# Minibinder mutations against vesicle-associated membrane protein 7

An arginine on a helix marks this site on vesicle-associated membrane protein 7 from Ditrysia, a protein of the membrane-fusion machinery. The binder is a 67-residue minibinder. All structures and binding changes here are computed by a model, not measured.

Target sequence, possibly a single domain: MSILFSVIANNKNIISAYASCDGNFVDIVNEVLLKRPSTPDKMTYLHGKYLINYIVENNYVFLCVTDKACQRSRAFLFLNEIKKGFKMKNKDDYSNVLAAEMFRYSQDYNNIIIQDGALDEINNIEVECSESILGEKILLLKNEDNLEFSVSLLSV

Starting binder: QDQKLGFKDNKPSSVKLEGDEYFIRVKDVLFLWRGNDYEELDISKYTDEELKNMTVKEAKKLFEEAQ

In silico complex, binder last:
């Protein structure tokens, strides 16, 4: 259960991105950014064995691609955290934060502190098949290998 | 209690500390996470071997000096 790719876009233009594994995710995400409807502001598309999840706020799109087994609650908590941090930090180079948060929400989720009410809205987020906006295109998979994350515990 | 960070390479990985603190390394950036807030530190001047052998205490001092 992992987050494989994430982007921050201004309108249709990707301004930050990180991939934890190889694949044609950029091409697929660019098509989603181009073809997505103006509403709703939060969405999940089922695309083959992947989920494409996004939040829109103030012309920014916060989007991640996950494996199909990844819980949508995990994906949207990740996107909300990226959105919050992006607004607060106002940084130009966000790709390292994307990588760190993808790692936290993919491999280190048990350490995530969930605030009261953080999950309430997620149940109302629409899910559709990606064919509704992309048509019946065959997903080209170049490599499905996820990055191996290593975790160690140090005590003080 | 000068335990080592133990980062083997620049692949994303974490080091759990006490409480809600932990380090995450991504390439040449070290993050110190406290719950959902973080500080970041440029570690490009350190080799992987130096980061493997750096202690938690030394790493925290680097964050304090960067404040």
């Amino acid at each position: 259960m992992s987050i494989l790719f994430s982007v921050i876009a201004n309108n249709k233009n990707i301004i930050s991105a990180y991939a934890s594994c190889d694949g044609n995710f950029v091409d697929i995400v660019n098509e989603v950014l181009l073809k997505r409807p103006s509403t709703p502001d939060k969405m999940t598309y089922l695309h083959g064995k992947y989920l494409i999840n996004y939040i829109v706020e103030n012309n920014y799109v916060f989007l991640c691609v996950t494996d199909k087994a990844c819980q949508r609650s995990r994906a949207f908590l990740f996107l909300n955290e990226i959105k919050k941090g992006f607004k607060m930090k106002n940084k130009d180079d966000y790709s390292n934060v994307l990588a760190a948060e993808m790692f936290r929400y993919s491999q280190d989720y048990n350490n995530i502190i969930i605030q009261d009410g953080a999950l309430d809205e997620i149940n109302n987020i629409e899910v559709e098949c990606s064919e509704s906006i992309l048509g019946e295109k065959i997903l080209l998979l170049k490599n499905e290998d996820n990055l191996e994350f290593s975790v160690s515990l140090l005590s003080v | 209690q000068d335990q080592k960070l133990g980062f083997k390479d620049n692949k994303p990985s974490s080091v759990k500390l006490e409480g809600d603190e932990y380090f995450i390394r991504v390439k040449d950036v070290l993050f110190l996470w406290r719950g959902n807030d973080y500080e970041e530190l440029d570690i490009s001047k350190y080799t992987d071997e130096e980061l493997k052998n750096m202690t938690v205490k030394e790493a925290k001092k680097l964050f304090e000096e960067a404040q």

That arginine is target R104, and binder Y22, I24, W33, G35 and N36 gather around it at the start. The binder's strands lie over target A99, A100 and F103 on the same helix and reach across to target K89 and K91. Each mutant is made from the running best, initially the starting binder, and compared with it.

## 1. Mutant Q1W/K16P

For Q1W/K16P, predicted binding to the target is lower, and the mutant is set aside. Binder Q1, in a loop, has no lasting target contact, while K16, in the first strand, hydrogen-bonds to target N111. Proline cannot supply that side-chain bond, but the mutant has no reliable placement on the target, and neither mutation can be singled out.

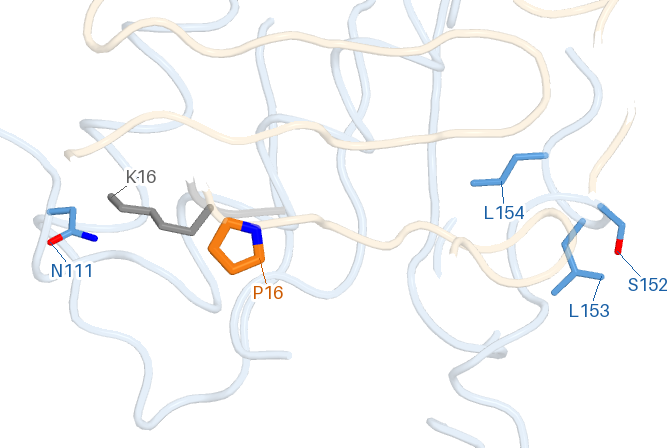
K16P near target N111, S152, L153 and L154, with the old side chain gray, the new one orange and target residues blue. The close-ups each come from a single predicted structure, whose polar contacts are dashed; some don't hold up in repeat predictions, and the text doesn't count them.

## 2. Mutant V15Q/V26I

Carrying V15Q/V26I, the binder is predicted to bind far worse than the running best. Binder V15, in the first strand, makes no regular target contact, whereas V26, in the second, rests on target A99 and A100. Isoleucine might crowd these alanines, or glutamine might weaken the strand. The model finds no convincing arrangement, and both mutations are dropped.

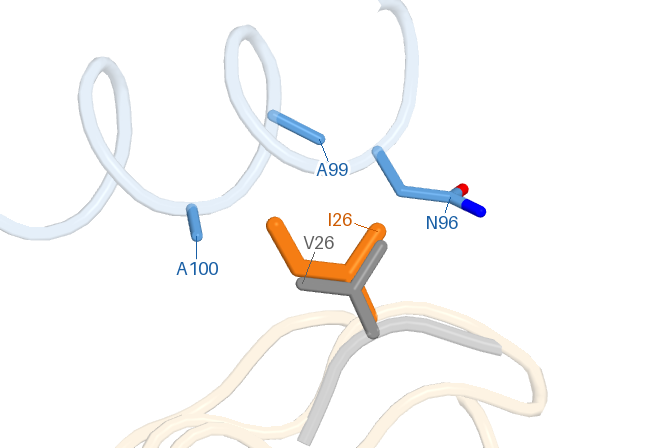
V26I laid onto the earlier design's pose, with target N96, A99 and A100.

## 3. Mutant F31S

With F31S, affinity for the target will probably stay put, so phenylalanine is retained. Binder F31, in the third strand, covers target N96, V97 and A100, and the small, polar serine keeps none of this packing. The mutant docks differently, however, so the tie does not show that the ring is dispensable in the original arrangement.

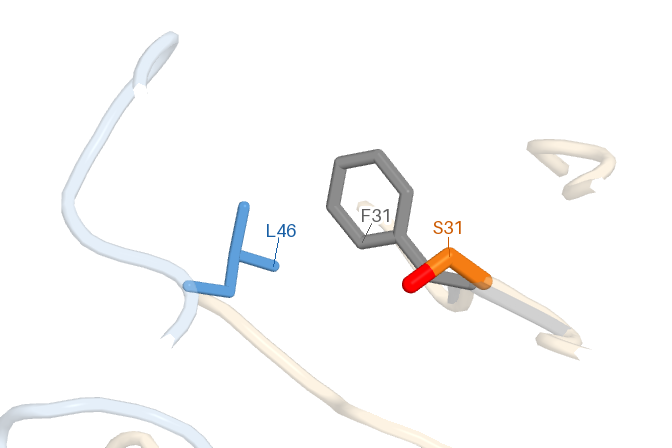
F31S near target L46, with the old binder laid onto the new pose.

## 4. Mutant K16H/W33I

It would seem that K16H/W33I leaves predicted affinity lower, and the pair is discarded. Histidine shortens the binder side chain that bonds to target N111. Isoleucine removes the broad ring of binder W33, which lies in the third strand against target A100, E101 and R104. Either change could matter, and the modelled complex is too uncertain to show new contacts.

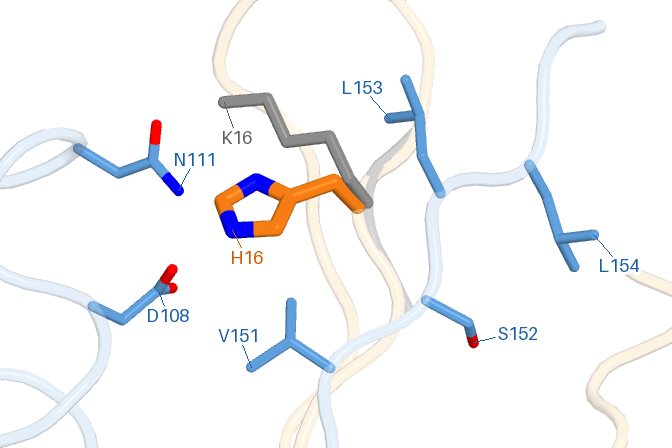
K16H laid onto the earlier design's pose, with target D108, N111, V151, S152, L153 and L154.

## 5. Mutant V15L

Under V15L, the modelled interaction is essentially undisturbed, and valine stays. Neither side chain makes a sustained target contact from this position in the binder's first strand. The extra hydrophobic bulk presumably has nothing on the target to bury itself against.

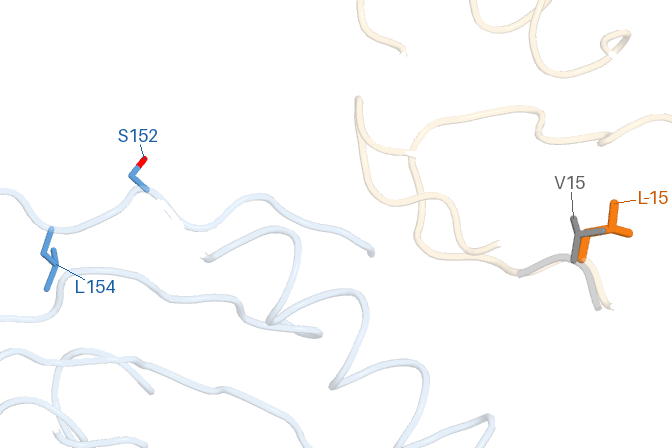
V15L with target S152 and L154.

## 6. Mutant S13I

For S13I, predicted binding deteriorates relative to the running best, which is unchanged. Binder S13, in the first strand, only grazes target F103. A larger hydrophobic residue might seem suited to a nearby aromatic ring, but the mutant cannot be placed with confidence, and the contacts leave the loss unexplained.

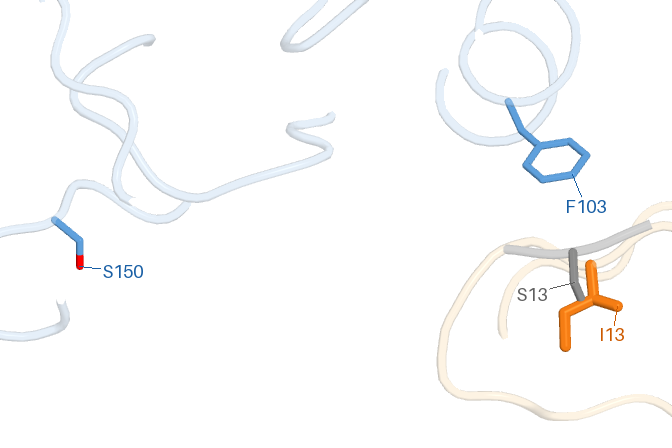
S13I with target F103 and S150.

## 7. Mutant Y38A

For Y38A, computed binding is lower, so tyrosine is kept. Binder Y38 extends from the fourth strand to target K89 and V97, where a ring can cover both the valine and the hydrocarbon stem of the lysine. No dependable complex emerges with alanine, whose methyl group is probably too short to do the same.

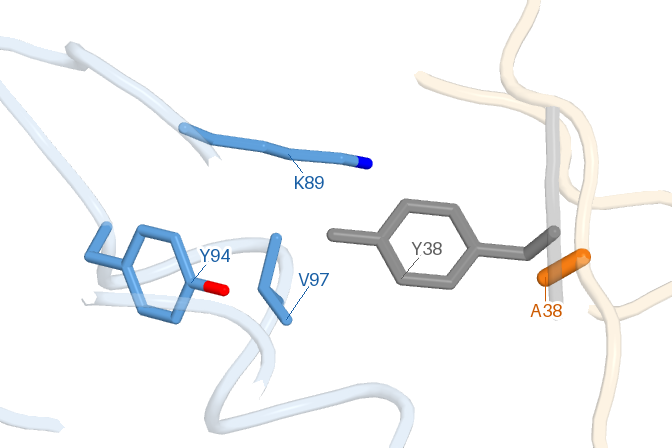
Y38A with target K89, Y94 and V97.

## 8. Mutant P12I

Carrying P12I, the binder is predicted to bind far better and becomes the running best. Binder P12, in a loop, touches target F103. Isoleucine keeps that contact and adds target Y18, A99 and F149. Its backbone also hydrogen-bonds with the backbones of target E148 and S150, with further bonding to S150, and binder V26 gains contact with target N96.

The likely explanation is that isoleucine fills a hydrophobic, largely aromatic patch more fully. Replacing proline also frees a backbone NH for hydrogen bonding.

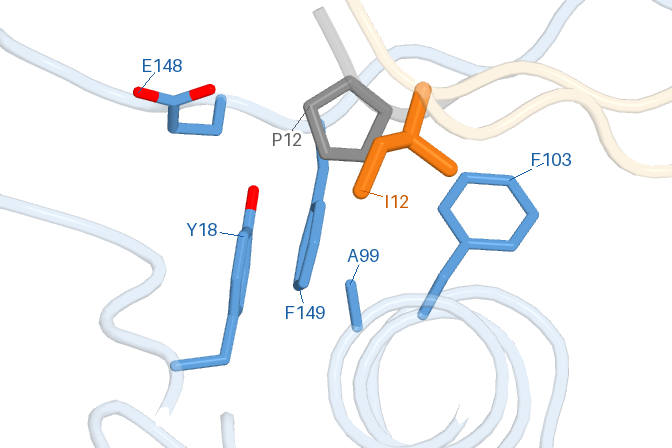
P12I with target Y18, A99, F103, E148 and F149.

## 9. Mutant S14T

With S14T, affinity for the target will probably decrease, and the mutation is not adopted. Serine and threonine both lie against target F103 from the binder's first strand, so the contacts do not explain the loss. Threonine keeps the hydroxyl but adds a methyl group, for which there may be little room.

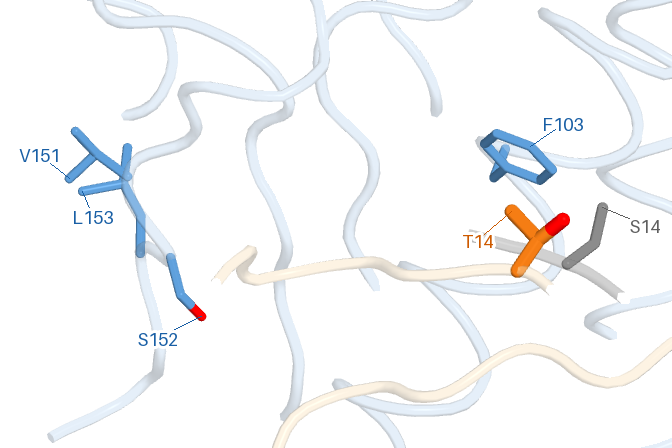
S14T with target F103, V151, S152 and L153.

## 10. Mutant K16P/W33Y

It would seem that K16P/W33Y leaves predicted affinity much higher, and both mutations join the running best. By now binder K16 only brushes target L154, S155 and V156, and proline makes no lasting contact. Binder W33 lies against target E101 and R104. Tyrosine keeps this packing, adds target A100 and hydrogen-bonds to E101. Elsewhere, binder N36 settles against target I113, while the backbone of binder G35 loses its bond to R104.

A ring with a hydroxyl plausibly suits an arginine and a glutamate side by side, but the gain belongs to the pair. K16P also appears in mutant 1, with a different partner and the opposite outcome, so its own effect is unresolved.

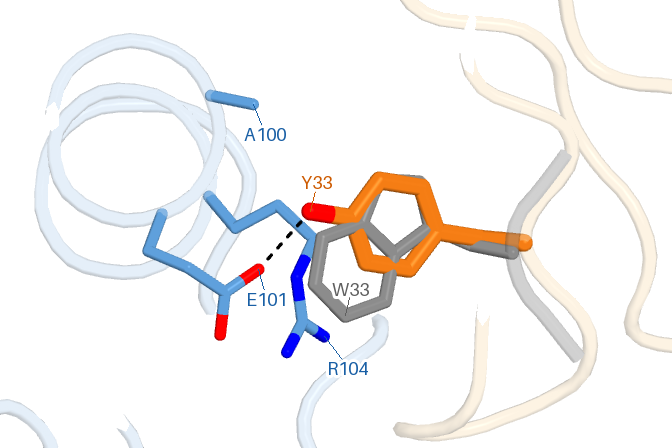
W33Y with target A100, E101 and R104.

## 11. Mutant K4R/E40P

Due to K4R/E40P, the modelled interaction is undermined, and neither mutation is kept. Binder loop position 4 has no regular target contact as lysine or arginine. Binder E40, in the fourth strand, forms a salt bridge with target K91, which proline cannot replace. The binder shifts, with N36 losing its packing against target I113 and Y38 leaving target K89. The missing charge or a distorted strand could be responsible, though E40P is not tested alone.

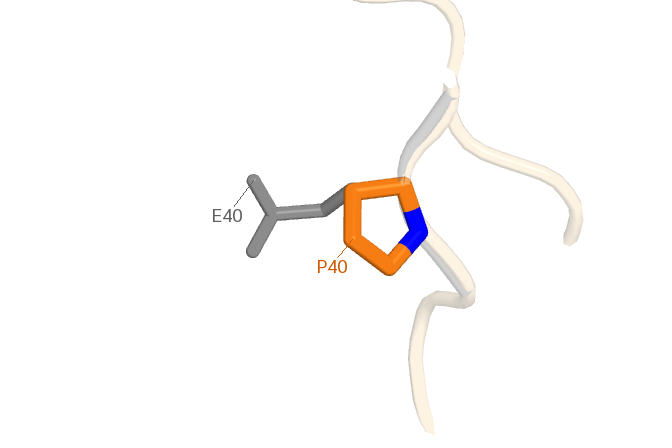
E40P with the old binder laid onto the new pose and no target residue close enough to draw.

## 12. Mutant E64K

For E64K, predicted binding persists about unchanged, and glutamate remains. Position 64 lies in the binder's second helix, and neither residue engages the target. The charge reversal is probably too remote from the interface to matter.

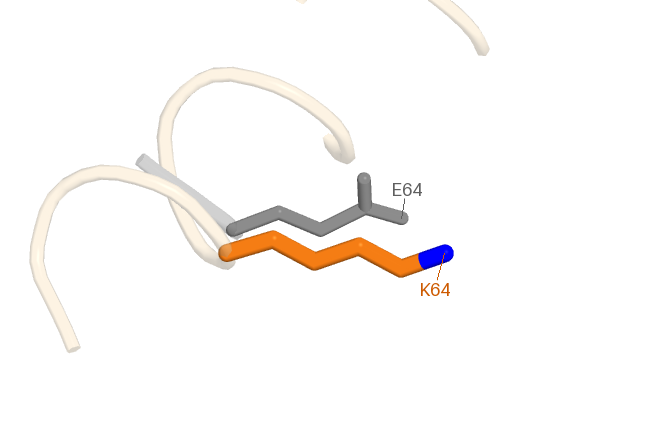
E64K, with no target residue close enough to draw.

## 13. Mutant Y33E

For Y33E, computed binding is far lower, so tyrosine stays. Binder Y33 covers target A100, E101 and R104 and hydrogen-bonds to E101. Glutamate could in principle pair with R104, but it removes the ring and brings a negative charge toward E101. That is a plausible cause, although the model gives no trustworthy placement in which to check it.

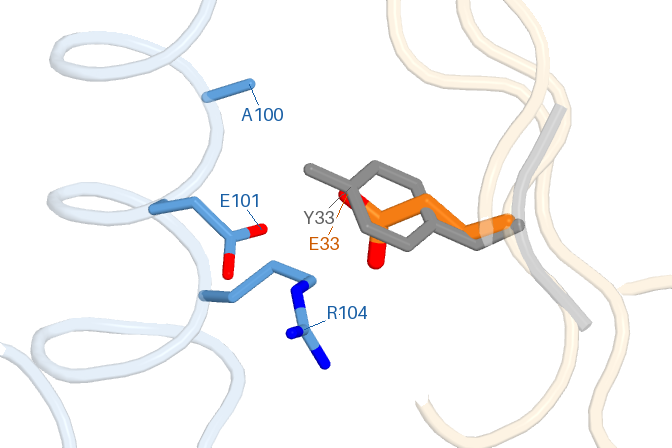
Y33E laid onto the earlier design's pose, with target A100, E101 and R104.

## 14. Mutant Y22Q

Carrying Y22Q, the binder is expected to bind much like the running best, which keeps its tyrosine. Binder Y22, in the second strand, hydrogen-bonds to target R104 and leans on R104 and N111. Glutamine gives up these contacts and bonds to target D108 instead, an exchange that appears to come out roughly even.

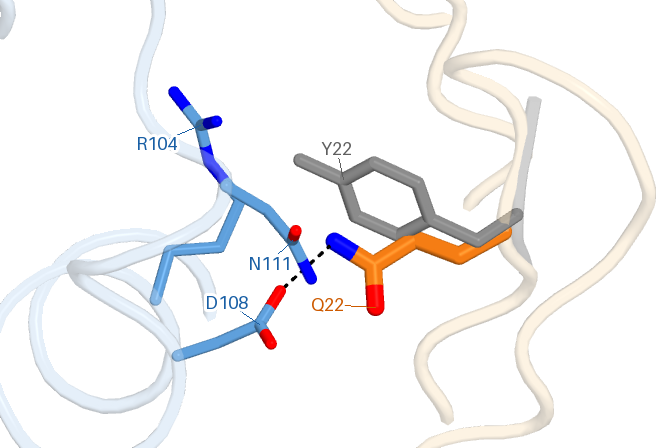
Y22Q with target R104, D108 and N111.

## 15. Mutant N36W

With N36W, affinity for the target will probably fall sharply, and the mutant is dropped. From its loop, binder N36 hydrogen-bonds to target R104 and to the backbone of target I113, and also nestles against I113. Tryptophan merely skims target E81, and binder Y22 loses its packing against target N111. The spot seems to call for a compact amide, whose bonds a bulky ring cannot reproduce.

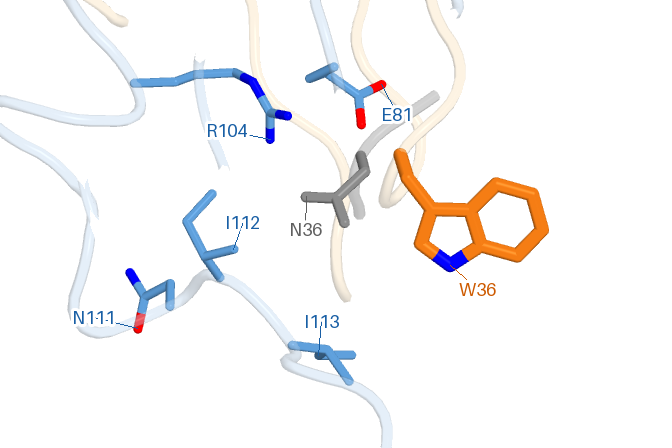
N36W with target E81, R104, N111, I112 and I113.

## 16. Mutant K27P

It would seem that K27P leaves predicted affinity higher, and it enters the running best. Neither residue at this binder loop position has a lasting target contact, so the contacts offer no explanation. Proline restricts the backbone and may steady the turn that follows binder V26.

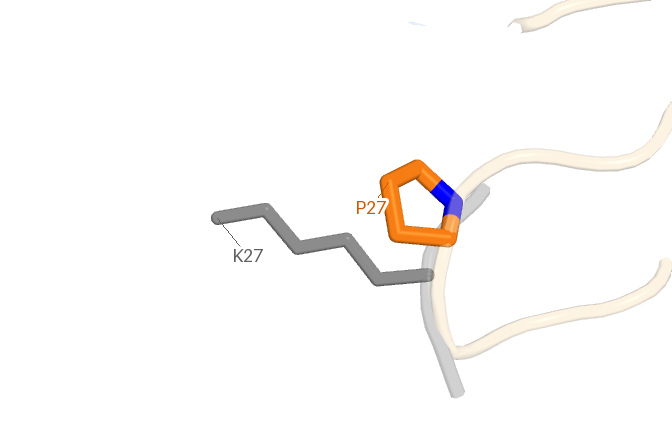
K27P, with no target residue close enough to draw.

## 17. Mutant Y22H/N36G

Due to Y22H/N36G, the modelled interaction is severely undermined, and the pair is discarded. Binder Y22 and N36 both hydrogen-bond to target R104, and they also reach target N111 and I113, respectively. In the mutant the binder shifts, histidine only grazes target R104 and D108, and glycine scarcely reaches target K84. Losing the bonds to R104 from both positions is a likely cause, but the share of each mutation is unknown.

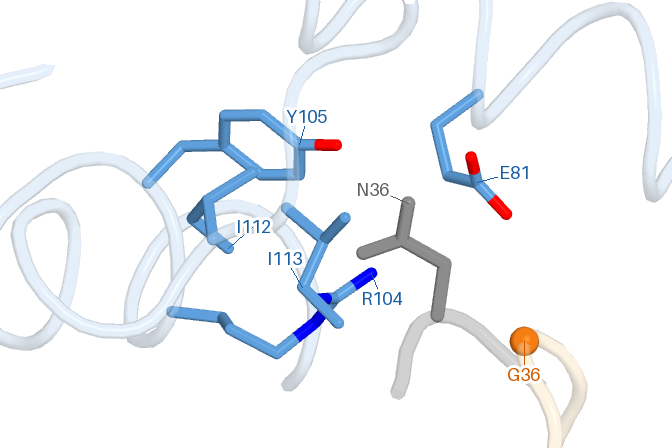
N36G with target E81, R104, Y105, I112 and I113.

## The resulting design

The overall best is mutant 16, which carries P12I/K16P/K27P/W33Y. It is predicted to bind far better than the starting binder, with a confidently modelled interface.

Final binder: QDQKLGFKDNKISSVPLEGDEYFIRVPDVLFLYRGNDYEELDISKYTDEELKNMTVKEAKKLFEEAQ

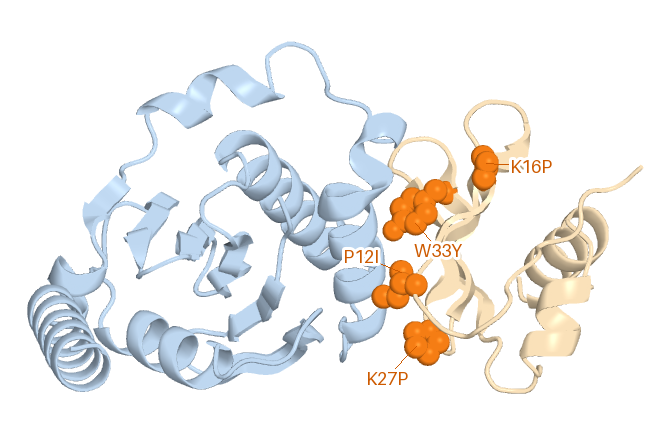
The whole final complex, with the target pale blue, the binder pale orange and side chains that differ from the start as orange spheres.

## What the target wants from a binder

The predictions favor hydrophobic cover along the target helix. Isoleucine at binder position 12 fits against target Y18, A99 and F103, although its contacts with target residues 148 to 150 are not among those of the final model. Binder I24, V26, V29 and F31 cover the face formed by target N96, V97, A99, A100 and F103. Serine is preferred to threonine at binder position 14, where it ends up touching F103 and hydrogen-bonding to target D108.

Around target R104, the predictions favor rings and neutral hydrogen-bonding groups. Tyrosine at binder position 33 also bonds to target E101, and asparagine at 36 links R104 to the backbone of target I113. Binder position 22 takes tyrosine or glutamine about equally. Toward the target's lysines, the favored design keeps a ring at 38 against K89 and V97, and an acid at 40 opposite K91. Proline at binder position 27 is favored without direct contact.

The changes predicted to cost most on their own are glutamate at binder position 33 and tryptophan at 36, followed by isoleucine at 13, threonine at 14 and alanine at 38. V15Q/V26I and Y22H/N36G are also strongly disfavored, and Q1W/K16P, K16H/W33I and K4R/E40P less so, but those results apply only to the pairs.